Student: The target is enterobactin synthase component D from Pseudoduganella namucuonensis, possibly just one domain of it, and the binder is a nanobody.

Target sequence: MDDSLASNIADTIIDQHERQLLAGPWRFSQGLSLVFSAKESFFKAAFPLVKRYFDFDGVRMVDIDYAAKRFSLRVAEPLAPELPRGRILTGSFQYDEKSVFTVLAQRPSLS

Starting nanobody: DVQLQASGGGSVQAGGSLRLSCVASQNTSSIVLWGWYRQVPGSQRERVALIFSGMINYAGSVEGRFTISRDNAKNSIYLQMNNLKPEDSAVYYCRARDYYDYWGQGTQVTVSS

Predicted starting complex, target first:
Amino acid sequence: MDDSLASNIADTIIDQHERQLLAGPWRFSQGLSLVFSAKESFFKAAFPLVKRYFDFDGVRMVDIDYAAKRFSLRVAEPLAPELPRGRILTGSFQYDEKSVFTVLAQRPSLS
Amino acid sequence: DVQLQASGGGSVQAGGSLRLSCVASQNTSSIVLWGWYRQVPGSQRERVALIFSGMINYAGSVEGRFTISRDNAKNSIYLQMNNLKPEDSAVYYCRARDYYDYWGQGTQVTVSS
Repeated sequence: MDDSLASNIADTIIDQHERQLLAGPWRFSQGLSLVFSAKESFFKAAFPLVKRYFDFDGVRMVDIDYAAKRFSLRVAEPLAPELPRGRILTGSFQYDEKSVFTVLAQRPSLS
Repeated sequence: DVQLQASGGGSVQAGGSLRLSCVASQNTSSIVLWGWYRQVPGSQRERVALIFSGMINYAGSVEGRFTISRDNAKNSIYLQMNNLKPEDSAVYYCRARDYYDYWGQGTQVTVSS
């Protein structure tokens, strides 16, 4: 996927602030794939706690540490008592030219 | 201009299975985001399953029960829906995205208890 096409469809996954975060050392498409994978990790972990539908805008990437291979997500709306607006969840990633893998550092049910 | 035709909906008892298909009218090599949404009257359209640049995302409520797949040779994606529940009843819409955002007309899925 080239950066032009990735940029064109990015609004499905990220907002303007997240887009600025991806101006780091990676190609935009690589960064977008990281955010997609990180939010998927959050969706899977949060589902047991959240009693309603929420989309990619329910959580926001707020930090990427490329050297440490870590990221931070902020809960963007009150999703559950355990997931109040503003809660920060951290995770780690692995990346090669073809794929990215992410995991959360701890379960949303724990602080 | 790409047109999407969704099919495979129907009525099924709880615990049953259905397979939805979405066929694009032309070659889909440029499509980067492709998948399924669903809508119950009076509610917003909800993401069910997406394929984005080879990665797959599912809504939590369908994880482990639904499987999305893509067949580029047939310009199609599919949604295999197993262990269906009454809350899965909705109109299912196919969506594809390249530089443009394409939506199919939808196919009704009705799951009775």

What does the site look like?

Tutor: It is mostly helical. Target Met1, Leu5, Ile9, Ile13, Leu32 and Phe36 offer greasy surface, while Glu40 lies near the aromatic Phe43, Tyr53 and Phe56. Numbering is sequential along each chain, with no antibody scheme. Every structure and binding outcome here is a computational prediction, not a measurement.

Student: What does F52A+Y99L do to the nanobody?

Tutor: Predicted binding is sharply reduced, and no reliable pose emerges. Binder Phe52, in CDR2, normally rests against target Met1, Ile9, Ile13, Leu32 and Phe36, while Tyr99, in CDR3, hydrogen-bonds to target Ser4. Alanine probably leaves a hole, and leucine has no hydroxyl, so either could be responsible.

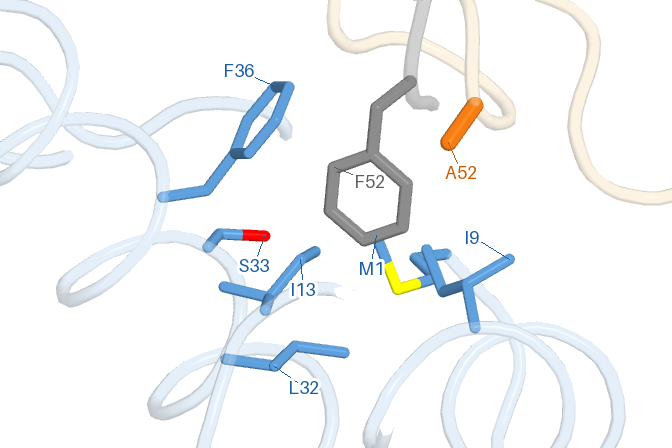
F52A beside target Ile9, Leu32 and Phe36, with the old side chain gray, the new one orange and target residues blue. The close-ups each come from a single predicted structure, whose polar contacts are dashed; the text counts only contacts that most of the models share.

Student: What about S53H+D98M?

Tutor: Computed binding goes far down, with no trustworthy pose. In the starting design, CDR2's Ser53 touches target Met1, and CDR3's Asp98 grazes target Leu5, Asn8 and Ile9. Larger replacements might crowd the site, but such light contacts explain little.

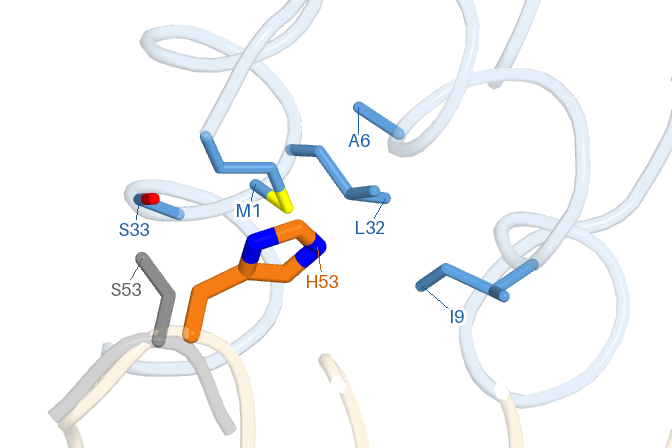
S53H, laid onto the earlier pose, near target Met1 and Ser33.

Student: And F52H+I56P?

Tutor: The modelled interface deteriorates badly, leaving the pose uncertain. Histidine brings polarity to the greasy patch under binder Phe52. Binder Ile56 only brushes target Phe36 and Glu40, but proline could distort CDR2.

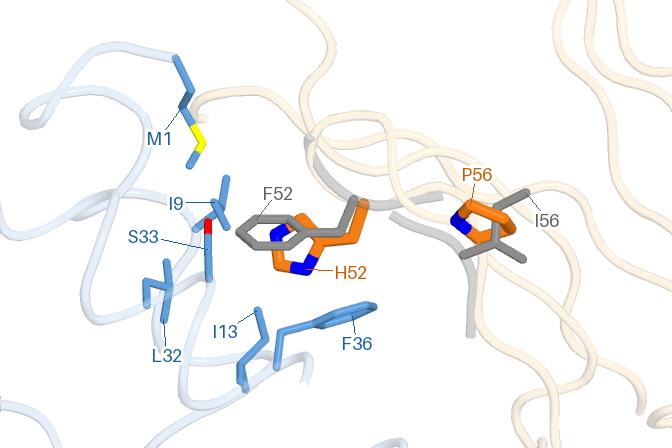
F52H+I56P, laid onto the earlier pose, with target Ile9, Leu32 and Phe36.

Student: How does L50V+F52I fare?

Tutor: It is predicted to weaken binding greatly, without a dependable pose. Binder Leu50 normally meets target Phe56. Both replacements remain hydrophobic, but they are smaller and branch near the backbone, so they may lack the reach.

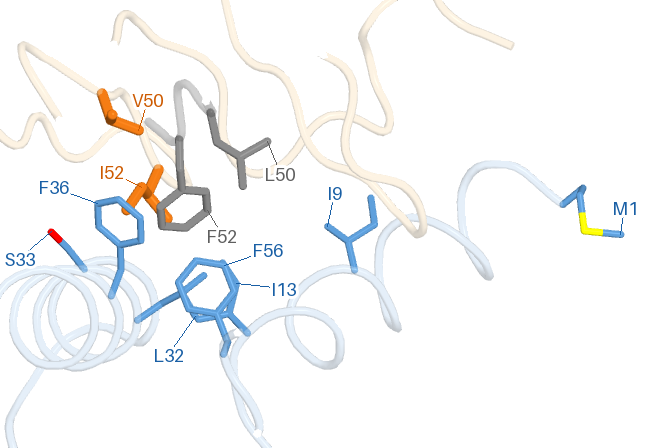
L50V+F52I with target Ile9, Phe36 and Phe56.

Student: What happens with R97L+D98M?

Tutor: Computed binding goes down steeply, and the placement is unreliable. CDR3's Arg97 normally forms a salt bridge with target Asp11 and hydrogen-bonds to target Thr12 and the Asn8 backbone. Leucine's side chain can do none of this, although D98M is also a suspect, appearing in another poor mutant.

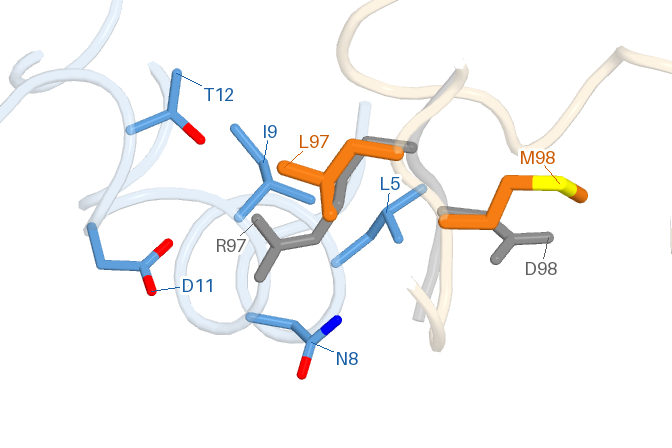
R97L+D98M, laid onto the earlier pose, near target Asn8, Asp11 and Thr12.

Student: And V32I+W34M, in CDR1?

Tutor: Predicted binding is essentially unchanged. Binder Ile32 keeps valine's contacts with target Met1 and Leu5 and adds Ile9, while position 34 makes no lasting contact either way. Binder Tyr58 gains a backbone hydrogen bond to target Glu40, but binder Arg97 loses its bond to target Thr12, so the changes may cancel.

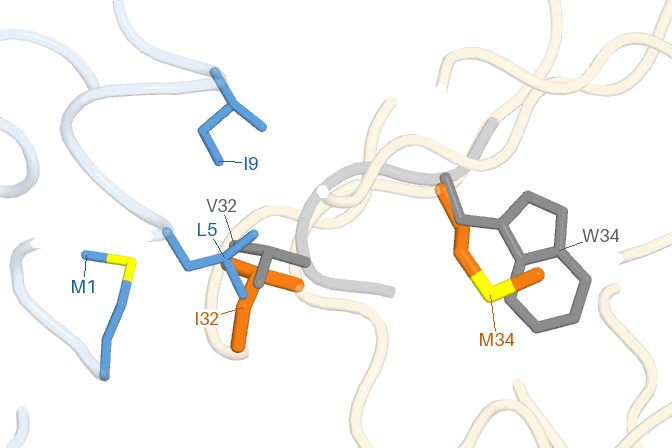
V32I+W34M with target Met1, Leu5 and Ile9.

Student: What does F52Y+D98T give?

Tutor: The modelled interface deteriorates severely, with no convincing pose. Tyrosine adds a hydroxyl to binder Phe52's ring, which may be costly among greasy neighbours. The effect of threonine at the lightly touching position 98 cannot be separated from that.

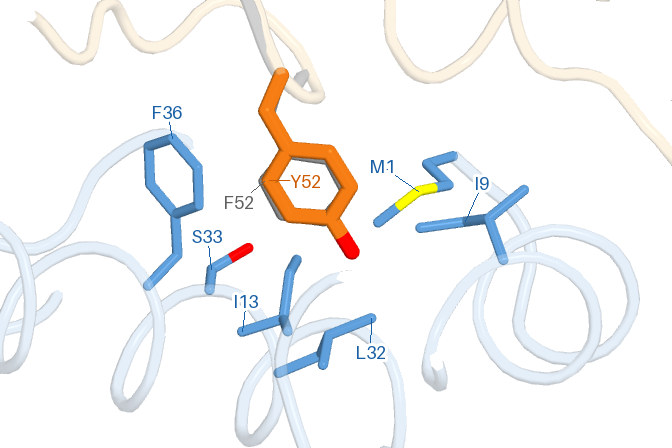
F52Y, laid onto the earlier pose, among target Ile9, Leu32 and Phe36.

Student: How about N57H+Y100S?

Tutor: Computed binding stays about level. Like Asn57, CDR2's His57 hydrogen-bonds to target Glu40 and touches Phe36 and Phe43, and it also reaches Phe56. However, binder Arg47 loses some of its hold around target Tyr53, and binder position 100 gives up a faint contact with target Asn8.

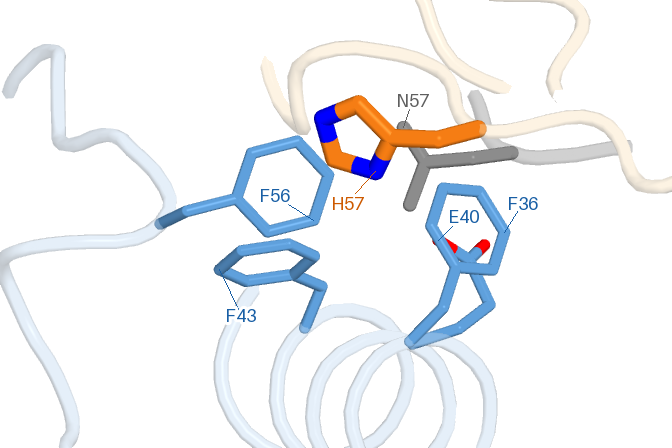
N57H with target Phe36, Glu40, Phe43 and Phe56.

Student: And R97F+Y100Q?

Tutor: Predicted binding is greatly reduced, and the pose is in doubt. Phenylalanine cannot replace binder Arg97's polar bonds to target Asn8, Asp11 and Thr12. Binder Tyr100 hardly meets the target, so position 97 is the likelier cause.

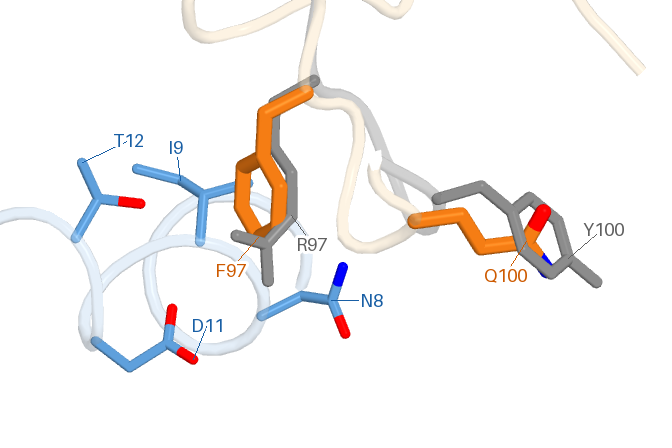
R97F+Y100Q, laid onto the earlier pose, near target Asn8, Asp11 and Thr12.

Student: What comes of S30N+S53K+D98N?

Tutor: The modelled interface holds roughly steady. Binder Lys53 trades serine's contact with target Met1 for a hydrogen bond to target Ser33. Binder position 30 loses a slight touch on target Leu5, and binder Asn98 stays peripheral. Size alone therefore seems no obstacle at 53. The starting sequence remains the best design so far.

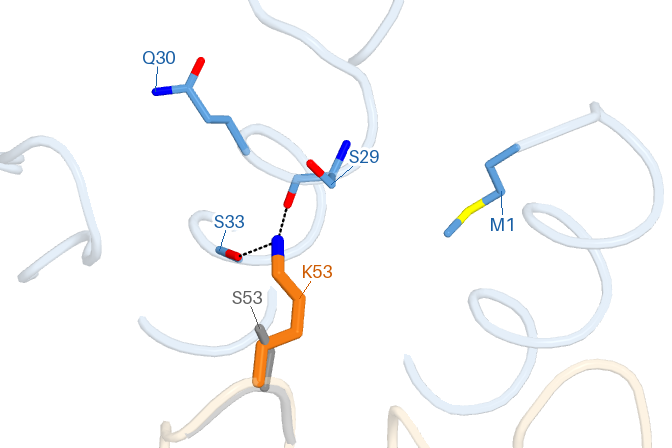
S53K near target Met1 and Ser33.

Student: What about N57S+Y58N?

Tutor: This mutant is predicted to strengthen binding and becomes the best design so far. Binder Ser57 keeps the hydrogen bond to target Glu40 and the contact with Phe36, but leaves Phe43. Binder Asn58 only grazes Glu40, as tyrosine does. Binder Arg47 settles against target Asp55 while losing its bond to the Phe54 backbone. Smaller side chains may seat CDR2 more comfortably, though the contacts do not clearly explain the gain.

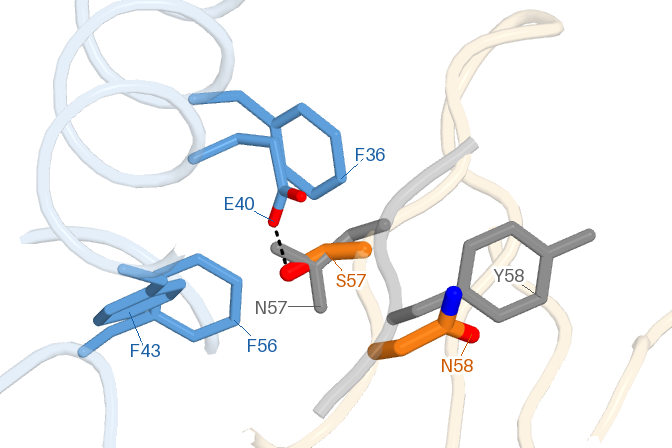
N57S+Y58N with target Phe36, Glu40 and Phe43.

Student: With those carried forward, what does N58D+Y100Q do?

Tutor: Predicted binding is about the same, so neither edit is kept. Binder Asp58 gains a backbone hydrogen bond to target Glu40 but brings a negative charge near it, perhaps offsetting the benefit. Binder position 100 stays clear of the target before and after.

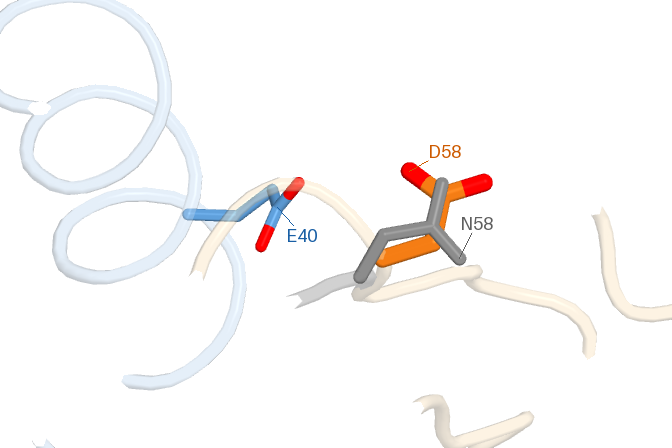
N58D beside target Glu40.

Student: And L50A+S57D+Y99F?

Tutor: Computed binding goes down heavily, with no credible pose. Binder Asp57 would put an acid where serine bonds to target Glu40, inviting repulsion. Binder Ala50 may fall short of target Phe56, and binder Phe99 lacks tyrosine's hydroxyl near target Ser4 and Asn8. Any of them could contribute.

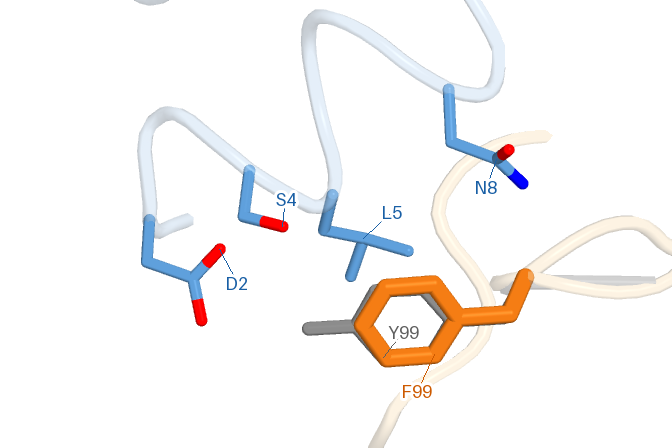
Y99F, laid onto the earlier pose, near target Ser4, Leu5 and Asn8.

Student: How does T28S+S53E+R97H fare?

Tutor: The modelled interface improves, making this the best design so far. Binder Glu53 lies against target Met1, which serine only skims by this stage, and position 28 makes no stable contact. Binder His97 rests on target Asn8 and Ile9 without arginine's salt bridge to Asp11, while binder Arg95 gains a hydrogen bond to target Thr12. That salt bridge thus appears dispensable, though no single edit can take the credit.

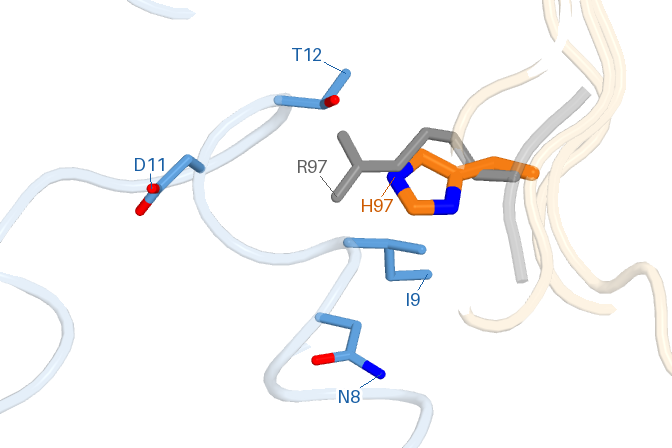
R97H with target Asn8, Ile9, Asp11 and Thr12.

Student: Building on that, what about F52Y+I56F+S57A?

Tutor: It is predicted to weaken binding substantially. Binder Tyr52 stays on the greasy patch, but exchanges target Met1 for Ser33. Binder Ala57 touches target Phe36 and Phe43 yet loses the hydrogen bond to Glu40, and binder Phe56 remains marginal. A poorly placed hydroxyl at 52 and a missing one at 57 are both plausible causes.

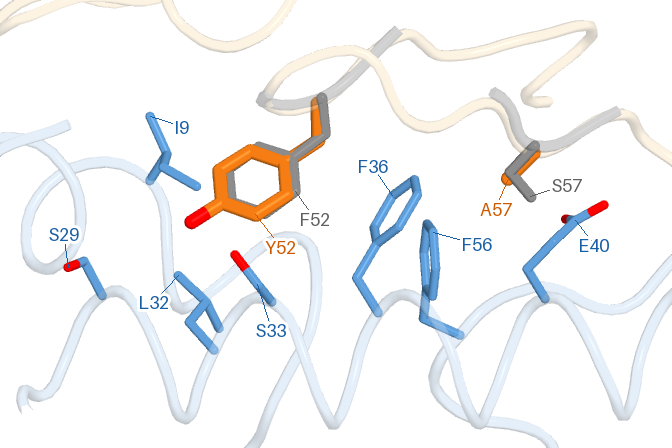
F52Y+S57A with target Ser33, Phe36 and Glu40.

Student: And F52M+S57T?

Tutor: Predicted binding is improved, and both edits are kept. Binder Met52 meets the same target residues as phenylalanine, and its flexible chain may mould to them better. Binder Thr57 preserves the hydrogen bond to target Glu40 and adds packing against Glu40 and target Phe56, presumably through its extra methyl group. Their separate shares are unknown.

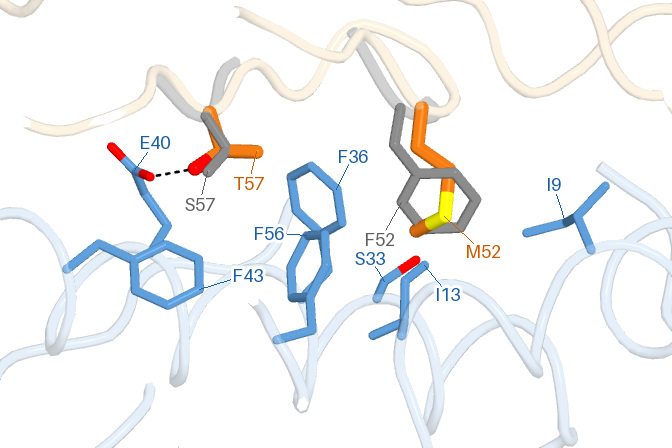
F52M+S57T with target Ile9, Phe36, Glu40 and Phe56.

Student: Which design is best overall?

Tutor: That last mutant, which differs from the start by T28S+F52M+S53E+N57T+Y58N+R97H. Its predicted binding is greatly improved over the start, and its modelled interface is confident.

Final nanobody: DVQLQASGGGSVQAGGSLRLSCVASQNSSSIVLWGWYRQVPGSQRERVALIMEGMITNAGSVEGRFTISRDNAKNSIYLQMNNLKPEDSAVYYCRAHDYYDYWGQGTQVTVSS

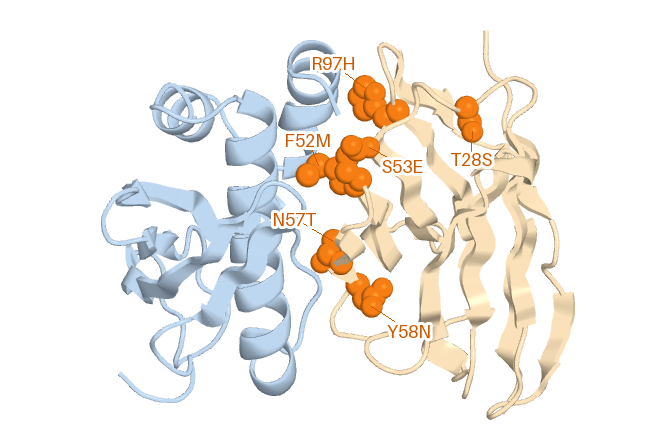
The whole final complex, with the target pale blue, the binder pale orange and side chains that differ from the start as orange spheres.

Student: So what does this target want from a binder?

Tutor: The predictions favor a long or large nonpolar side chain, methionine or phenylalanine, at binder position 52, covering target Ile9, Ile13, Leu32 and Phe36. At 57 they favor a small, neutral hydrogen-bond donor for target Glu40, such as threonine or serine. Position 97 seems to suit a polar residue that also packs against target Ile9, histidine or arginine, and glutamate at 53 fits beside target Met1.

The best design also retains binder Val32, Leu33 and Tyr99 along the target's first helix, Met55 on target Phe36, Leu50 on target Phe56, and framework Arg47 paired with target Asp55.

The predictions disfavor mutants with short or polar residues at 52, alanine or aspartate at 57, purely hydrophobic residues at 97, or smaller ones at 50. Because the edits always come in combination, each of these preferences is an inference.